# Design review: a minibinder against UDP-3-O-acyl-N-acetylglucosamine deacetylase

The target is UDP-3-O-acyl-N-acetylglucosamine deacetylase from Planctomycetia.

Target sequence: MRALNTQHTINAPCSISGRGYWTGKPITLCFLPAEAEEGITFLRSDQPHTQAVQAVSEHAAGLSMRTQIGSESLKFDMVEHVMAALHGMGVDNVRVVADSEEMPGMDGSSFHLALKLQGVGLRPQSATRQYFRINTPLRVGDDQRWILAEPLDADGLEVEYQLDYGPDSPIGQASFRTRLTPEIFLRELAPARTFITEAEAQYLQSQGLAPHATHQDLLVFGAHGPIDNRLRFQDECARHKALDLVGDLALAGVHLLGRITACKSGHQLNAEMTRLLRRNYLEQHARESHSSSKRVAA

Starting binder: SDELFEELVEEIKELIPDNNKKMIKFLISELLQRVEDEKERKKIFKQLFKDLGEDDQEEYKKYIKKAVKLAKRKKKKKKKKK

The two are predicted to dock like this:
């Protein structure tokens, strides 16, 4: 009954422009349609003879405040919001062409790219979409910060993020849970902006980082809430963490079927779960290729 | 396909006002893979660059000449390796 779950690429090229948060450097991204089975790949327009980098966990690193892909010589920085938009909107195959190393910050959300992807539309391709069904519980982290992947008796992905900065934090505590579809992603996740505290913002600027960021480029929380800004949702910070989780999980290179619950996770822990899920997918795929008579449709 | 060709032309047009040279050069290279006829190629690029200043038009013309020459060398090497 999943005959309509084919791979998709974008129907036409599109681009976005902005600045990197950390570097302040201008960046233009151009998204090009790709052939079936290419996956999501990144390449540099200023290094046109280099090989494209596949956006999968083997080429990725989860850092404390962002996710990177590539290598020291060919790096793509802060990819999580771009990955979230591509995966959340249902793009399987696309070439992401960047003219600088750091992805655009925009307003700290995936919304502008998600709208661009909606505007050009997607087209189905002849290849079948690949899925990994979570069959047993998988857990990473510790008592306080953790991610749990578990079976779901349904076809789809549920995500939940439990945000807890404590009762004394202006960010506070919140939880967000949803069944992920492209429509729900666009409406309920894509607009959720990244956030930091005023103290964190001051520290980063004292280190020469984020030199052009303003209160309109991301949510900055002072003692009484967002400074010179308003939340788009009551639980916007939890939604943004769920958005980051979706973007980081997209580096598994496969669509997940199951339930993923994260508590106070960041990019490092998200990357750990993503590597685990991808490893299990590749092992299962290898076994199924060896035993064609026992192949199970997803 | 022919649809991607037209869509690349339109995307280059969208980038011309800001004159994002690195991206426009990259997209020109993608477009060159989809048009082999020299006469058609010259017609397309003349139209694309008509609103640019002379220095920028000349810069893109030089780039295209280099890119076409490199593409021809790669095709010759590929045939010899067969």
């Amino acid at each position: 009954m999943r005959a309509l779950n084919t791979q998709h690429t974008i129907n036409a090229p599109c681009s976005i422009s902005g600045r990197g948060y950390w570097t302040g450097k201008p960046i233009t991204l151009c998204f090009l349609p790709a052939e079936a089975e290419e996956g999501i790949t990144f390449l540099r327009s200023d290094q046109p003879h280099t090989q494209a980098v596949q956006a999968v966990s083997e080429h990725a690193a989860g850092l404390s405040m962002r996710t990177q892909i590539g290598s020291e010589s060919l790096k793509f920085d802060m990819v999580e919001h771009v990955m979230a938009a591509l995966h959340g909107m249902g793009v399987d195959n696309v070439r992401v062409v960047a003219d600088s190393e750091e992805m655009p910050g925009m307003d700290g959300s995936s919304f502008h790219l998600a709208l661009k992807l909606q505007g050009v539309g997607l087209r189905p391709q002849s290849a079948t979409r690949q899925y990994f069904r979570i069959n047993t519980p998988l857990r990473v982290g510790d008592d306080q910060r953790w991610i749990l992947a578990e079976p779901l008796d349904a076809d789809g992905l549920e995500v939940e993020y439990q945000l807890d900065y404590g009762p004394d934090s202006p960010i506070g505590q919140a939880s967000f849970r949803t069944r992920l579809t492209p429509e729900i992603f666009l409406r309920e996740l894509a607009p959720a902006r990244t956030f930091i505290t005023e103290a964190e913002a001051q520290y980063l600027q004292s280190q020469g980082l984020a030199p052009h960021a303003t209160h309109q480029d991301l949510l900055v929380f002072g003692a009484h809430g967002p400074i010179d800004n308003r939340l788009r949702f009551q639980d916007e910070c939890a939604r943004h963490k769920a958005l980051d989780l979706v973007g980081d999980l997209a580096l598994a290179g496969v669509h997940l079927l199951g339930r993923i619950t994260a508590c106070k996770s960041g990019h490092q822990l998200n990357a750990e779960m993503t590597r685990l899920l991808r490893r299990n997918y590749l092992e299962q795929h290898a076994r199924e290729s060896h035993s064609s008579s026992k192949r199970v449709a997803a | 396909s022919d649809e991607l060709f037209e869509e690349l032309v339109e995307e280059i047009k969208e980038l011309i006002p800001d004159n994002n040279k690195k991206m426009i050069k990259f997209l020109i290279s993608e477009l060159l893979q989809r048009v082999e006829d020299e006469k058609e190629r010259k017609k397309i690029f003349k139209q694309l660059f008509k609103d640019l200043g002379e220095d920028d038009q000349e810069e893109y013309k030089k780039y295209i000449k280099k890119a076409v020459k490199l593409a021809k060398r790669k095709k010759k090497k590929k045939k010899k390796k067969k």

All structures and outcomes here are computed predictions, and none comes from an experiment.

## The target's strands around Cys30

The first mutant carries p.Met23Ile in binder helix 2, where methionine lies against target Thr28, Cys30, Ser45, Val97 and Ala98. Put simply, the change is predicted to make the binder stick less tightly, and the starting design remains the parent sequence. The mutant cannot be placed reliably, so no contacts explain the loss.

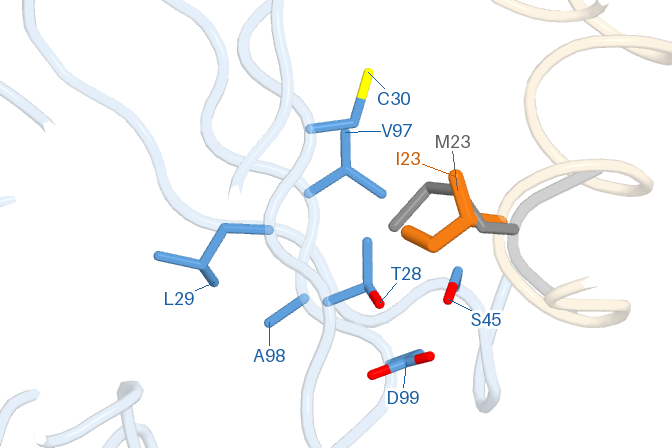
Binder p.Met23Ile, with the old side chain gray, the new one orange, and target Thr28, Cys30, Ser45 and Val97 blue. Throughout, dashed lines are the polar contacts of just the one model drawn; some don't hold up in repeat predictions, and the text doesn't count them.

Next comes p.Leu8Ile + p.Glu11Val + p.Phe26Leu. Binder Leu8 touches target Pro13, Glu11 touches target Pro13 and Cys14 and hydrogen-bonds to Ser15, and Phe26 covers target Leu43, Ser45 and Val97. Against the parent sequence, predicted binding is far worse. No dependable binding geometry emerges. A smaller side chain at 26 may cover less hydrophobic surface, but the three effects cannot be separated.

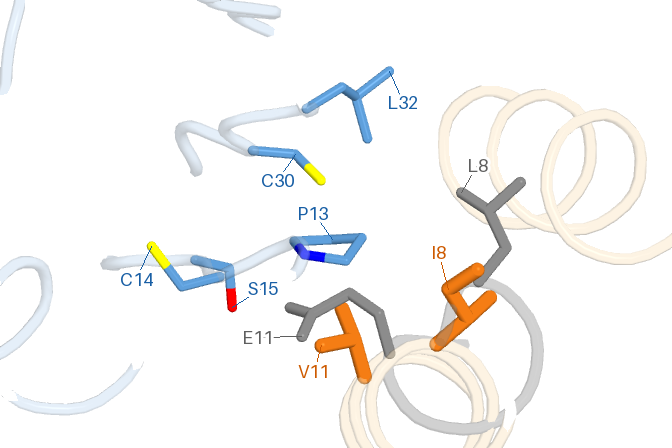
Binder p.Leu8Ile + p.Glu11Val beside target Pro13, Cys14, Ser15, Cys30 and Leu32.

The mutant p.Glu11Pro + p.Asn20Leu + p.Leu27Phe replaces the same glutamate, a loop asparagine hydrogen-bonded to target Thr28 and Asp99, and a leucine resting on target Cys30 and Leu32. Following these changes, the modelled complex shows greatly impaired binding, and its arrangement is uncertain. Proline may disrupt helix 1, although either other change could contribute.

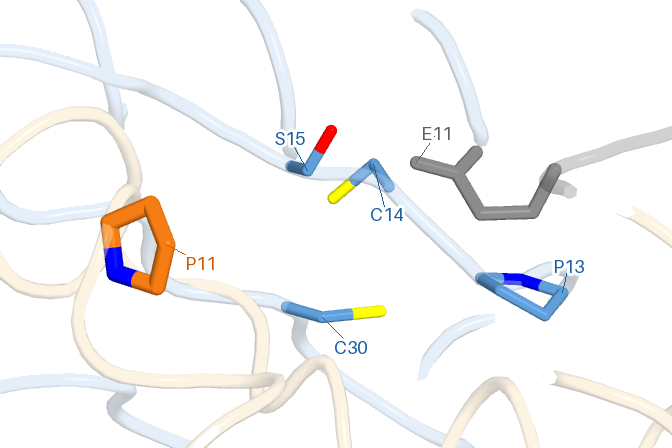
Binder p.Glu11Pro, overlaid on the parent's pose, near target Pro13, Cys14, Ser15 and Cys30.

On its own, p.Glu11Leu exchanges the helix 1 carboxylate that hydrogen-bonds to target Ser15 for a hydrocarbon. This change greatly strengthens predicted binding and enters the parent sequence. Leu11 trades the old contacts for one with target Cys30, which binder Leu27 releases. A helix-friendly, nonpolar side chain probably suits this strand surface better than a charge that must shed water.

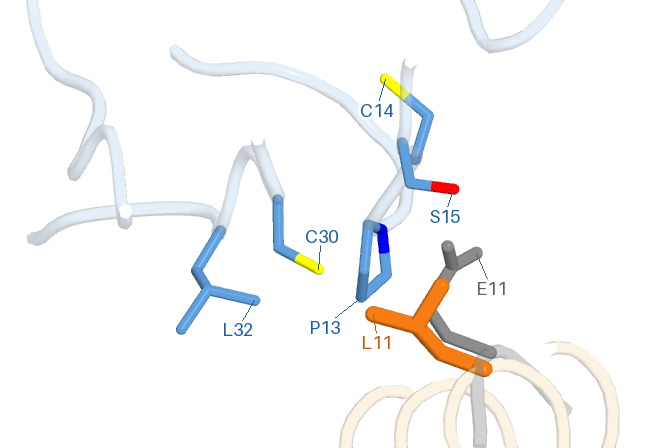
Binder p.Glu11Leu with target Pro13, Cys14, Ser15, Cys30 and Leu32.

## The target's Pro13 loop and neighboring strands

In helix 1, p.Glu7Gln alters a residue lying against the target's loop at Ala12 and Pro13. Put simply, the binder is expected to stick more tightly, and the change is carried forward. Gln7 touches the same two residues. With the shape nearly conserved, the gain plausibly comes from removing a charge beside a nonpolar surface.

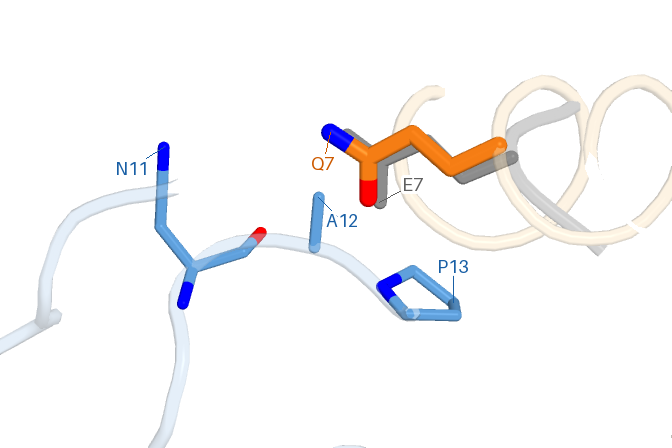
Binder p.Glu7Gln beside target Asn11, Ala12 and Pro13.

The next mutant is p.Leu11Trp + p.Asn20Leu + p.Phe26Val. In the current parent, Leu11 touches target Cys14 and Cys30, Asn20 hydrogen-bonds to target Asp99, and Phe26 covers target Leu43, Ser45 and Val97. Compared with that parent, computed binding is far worse. The model finds no convincing placement. Tryptophan may crowd its site while valine underfills another, but neither effect is isolated.

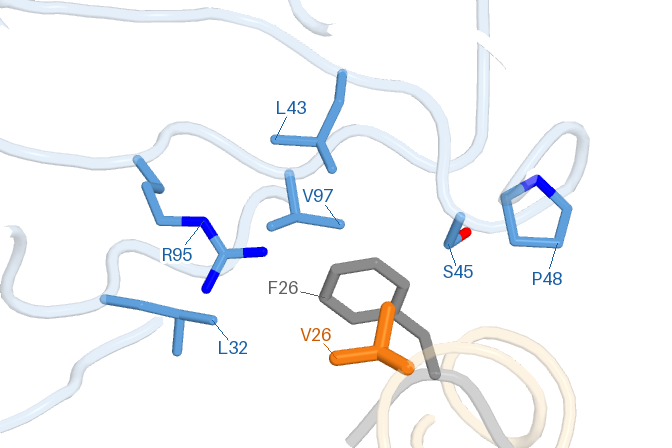
Binder p.Phe26Val, overlaid on the parent's pose, near target Leu32, Leu43, Ser45 and Val97.

With p.Leu4Ala + p.Glu14Leu, helix 1 changes at a leucine contacting target Pro13 and Pro33 and at a glutamate that grazes target Ser15. Following these changes, the complex shows sharply impaired predicted binding. Ala4 scarcely reaches target Pro13, Leu14 makes no lasting contact, and binder Leu11 loses target Cys14. Lost packing across the two prolines is a likely cause, though the change at 14 may share responsibility.

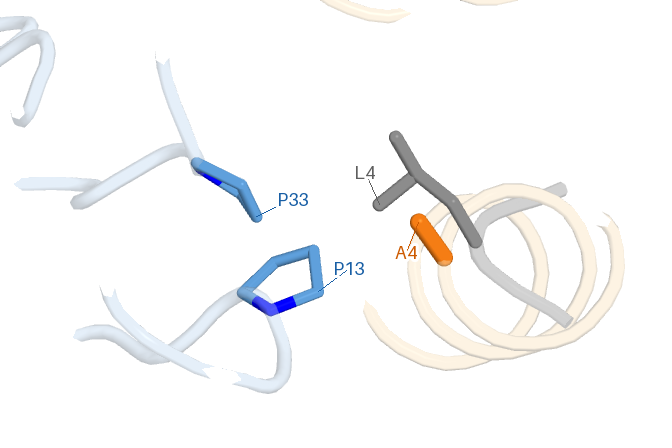
Binder p.Leu4Ala with target Pro13 and Pro33.

In helix 2, p.Leu27Gly replaces a side chain that meets target Leu32. The change greatly weakens modelled binding. Gly27 has no stable contact, and new contacts from binder Met23 to target Asp99 and from binder Phe26 to target Leu32 do not compensate. Glycine probably leaves a gap in the hydrophobic packing and may also loosen the helix.

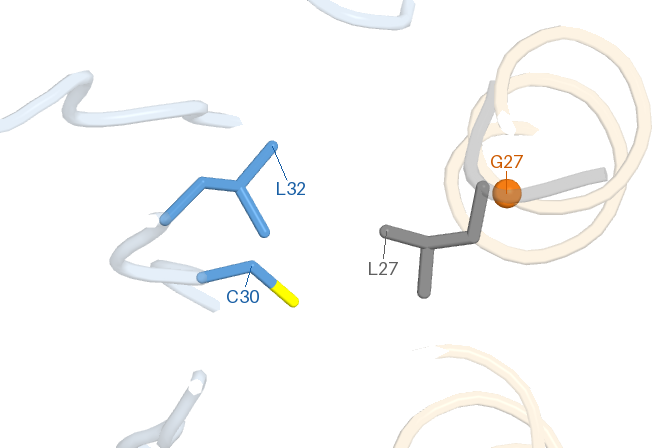
Binder p.Leu27Gly with target Cys30 and Leu32.

## The binder's connecting loop and flanking helices

The mutant p.Asp18Gln + p.Asn20Pro changes a helix 1 aspartate with no regular partner and the loop asparagine bonded to target Asp99. Put simply, the pair is predicted to make the binder hold more tightly, and both join the parent sequence. Gln18 brushes target Ser17, while Pro20 gives up the hydrogen bond and rests against target Thr28. Proline may stiffen the loop in a useful shape, but removing the charge at 18 could also matter.

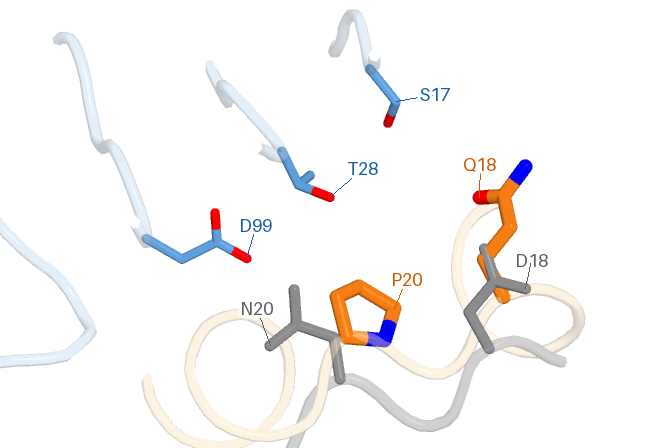
Binder p.Asp18Gln + p.Asn20Pro near target Ser17, Thr28 and Asp99.

In p.Phe26Leu + p.Leu27Lys, the residues replaced are the ring over target Leu43, Ser45 and Val97 and a leucine now only lightly touching target Cys30 and Leu32. Set against the parent sequence, this mutant is predicted to bind far worse. Its position on the target is unresolved. Both losing the ring and bringing a charge to a nonpolar surface are plausible costs.

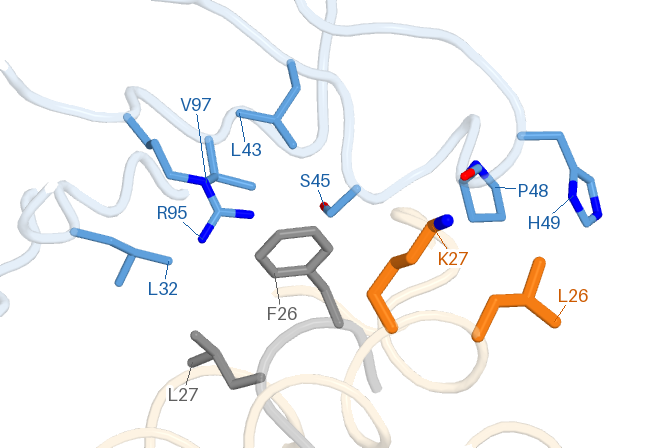
Binder p.Phe26Leu + p.Leu27Lys, overlaid on the parent's pose, near target Leu32, Leu43, Arg95 and Val97.

The single change p.Leu4Tyr revisits the leucine that spans target Pro13 and Pro33. Following it, the complex shows severely impaired computed binding, with no trustworthy geometry to inspect. Aromatic rings often stack well on proline, but tyrosine may be too bulky here. Together with the earlier alanine mutant, this suggests a site suited to something near leucine's size.

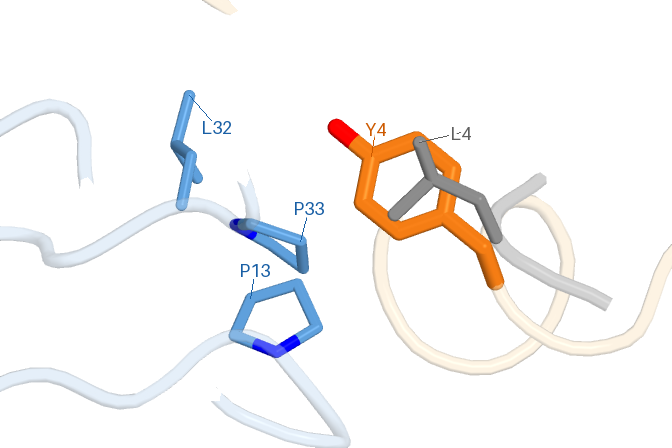
Binder p.Leu4Tyr, overlaid on the parent's pose, beside target Pro13, Leu32 and Pro33.

## Binder helix 2 and the target's Ser45 loop

The mutant p.Lys22Ser + p.Ser29Val + p.Gln47Glu replaces a lysine lying against target Asp46 and two residues, in helices 2 and 3, that lack consistent target contact. The combination strengthens predicted binding, and all three changes are kept. Ser22 still touches target Asp46 and now meets and hydrogen-bonds to Ser45, while binder Val29 and Glu47 remain unengaged. A short hydroxyl side chain fitting close to the loop is the most visible explanation, though it is not tested alone.

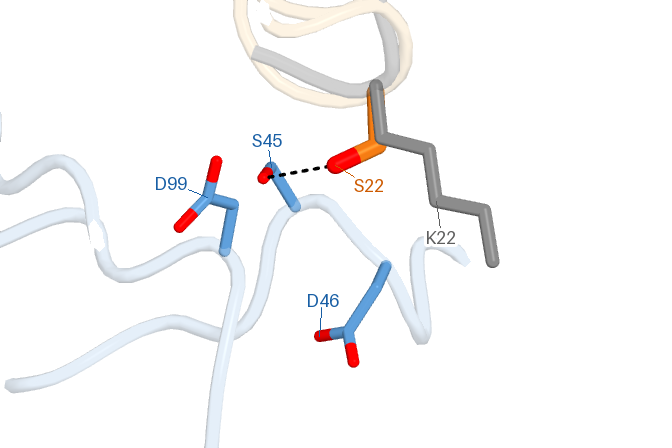
Binder p.Lys22Ser with target Ser45, Asp46 and Asp99.

On this parent, p.Met23Ile appears again, with methionine still contacting target Thr28, Cys30, Ser45, Val97 and Ala98. Compared with the parent sequence, its predicted binding is about equivalent, and methionine stays. Ile23 keeps target Thr28, Cys30 and Val97 and exchanges Ser45 and Ala98 for Asp99. Binder Leu27 shifts from target Leu32 to Cys30, and binder Phe26 loses target Ser45. Since the same change is unfavorable in the starting design, tolerance for isoleucine seems to depend on the surrounding sequence.

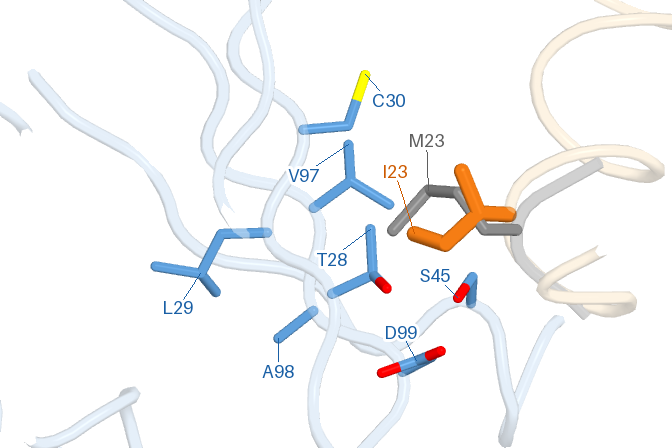
Binder p.Met23Ile among target Thr28, Cys30, Ser45, Val97 and Asp99.

Also in helix 2, p.Lys25Arg changes a residue without a steady partner on the target. Following this swap, the modelled complex shows essentially unchanged binding, and the parent stands. Arg25 finds no partner either, consistent with a charge-preserving change outside the contact surface.

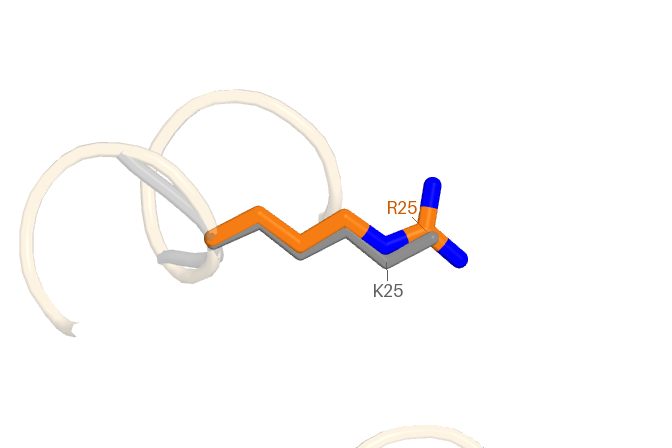
Binder p.Lys25Arg, with no target residue near enough to draw.

## The target's Asn11 edge and the binder's periphery

The mutant p.Gln7Ile + p.Phe26Leu alters both contact helices. In this parent, Gln7 touches target Ala12 and Pro13 and also hydrogen-bonds to the Asn11 backbone, while Phe26 covers target Leu43, Ser45 and Val97. The pair greatly weakens predicted binding and leaves the binder without a reliable placement. Isoleucine's side chain cannot make that hydrogen bond, but loss of the aromatic ring could matter as much or more.

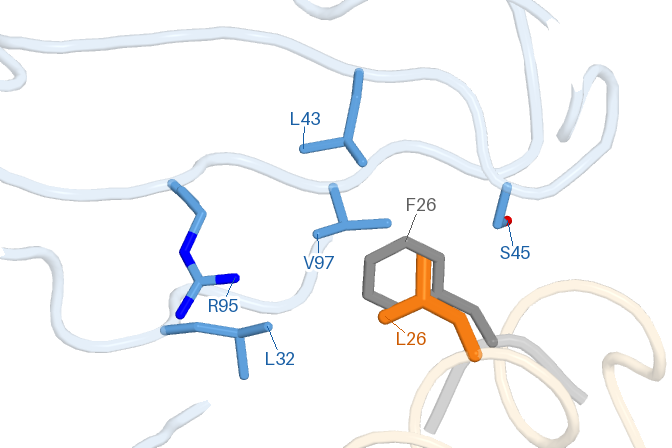
Binder p.Phe26Leu with target Leu32, Leu43, Ser45, Arg95 and Val97.

Alone, p.Gln7Lys replaces the same amide beside target Asn11, Ala12 and Pro13. Put simply, the binder is expected to stick far less tightly. New contacts cannot be assigned with confidence. Glutamine outperforms both glutamate and lysine, which suggests that this loop prefers a neutral polar group to a charge of either sign.

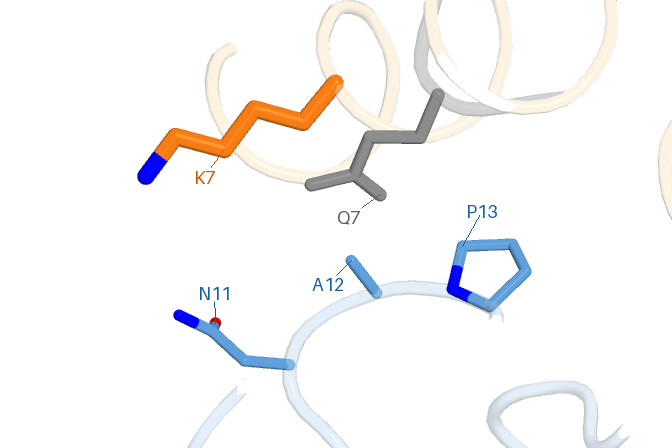
Binder p.Gln7Lys beside target Asn11, Ala12 and Pro13.

In helix 4, p.Asp55Glu + p.Lys65Ala changes two residues with no sustained target contact. Against the parent sequence, computed binding is about the same, and neither change is kept. Glu55 and Ala65 also stay off the target, which probably explains the indifference.

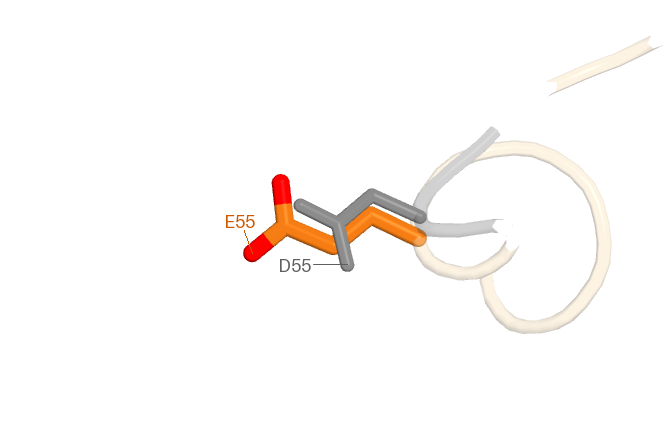
Binder p.Asp55Glu, with no target residue close enough to show.

## The whole interface

The best design carries p.Glu7Gln + p.Glu11Leu + p.Asp18Gln + p.Asn20Pro + p.Lys22Ser + p.Ser29Val + p.Gln47Glu. It is predicted to bind far better than the starting design, and its interface is modelled with confidence.

Final binder: SDELFEQLVELIKELIPQNPKSMIKFLIVELLQRVEDEKERKKIFKELFKDLGEDDQEEYKKYIKKAVKLAKRKKKKKKKKK

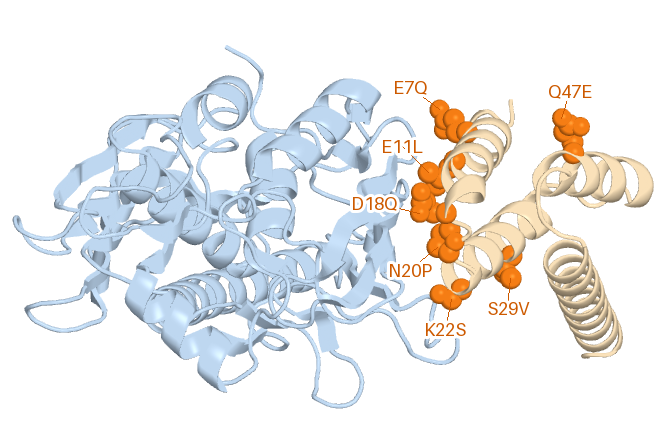
The final complex, with the target pale blue, the binder pale orange, and side chains that differ from the start as orange spheres.

The predictions favor two helices presenting a mostly nonpolar face to the target's strands and adjoining loops. On helix 1, that means Leu4 across target Pro13 and Pro33, Leu8 on target Pro13, neutral Gln7 beside target Asn11 to Pro13, and Leu11 over target Cys14 and Cys30. Single changes support the choices at 4, 7 and 11.

In the loop and helix 2, they favor Pro20 against target Thr28 and a small hydrogen-bonding Ser22 beside target Ser45, although both arrive with other changes. Hydrophobic Met23 covers target Thr28, Cys30 and Val97, Phe26 covers target Leu43 and Val97, and Leu27 meets target Leu32. Binder Glu30 forms a salt bridge with target Arg95, but its importance is untested.

The predictions argue against a charge at binder position 7, glutamate at 11, tyrosine at 4 and glycine at 27. Combined mutants also cast doubt on alanine at 4, proline or tryptophan at 11, and lysine at 27. Every mutant that replaces Phe26 has far worse predicted binding, so keeping the ring is prudent even though it is never changed alone.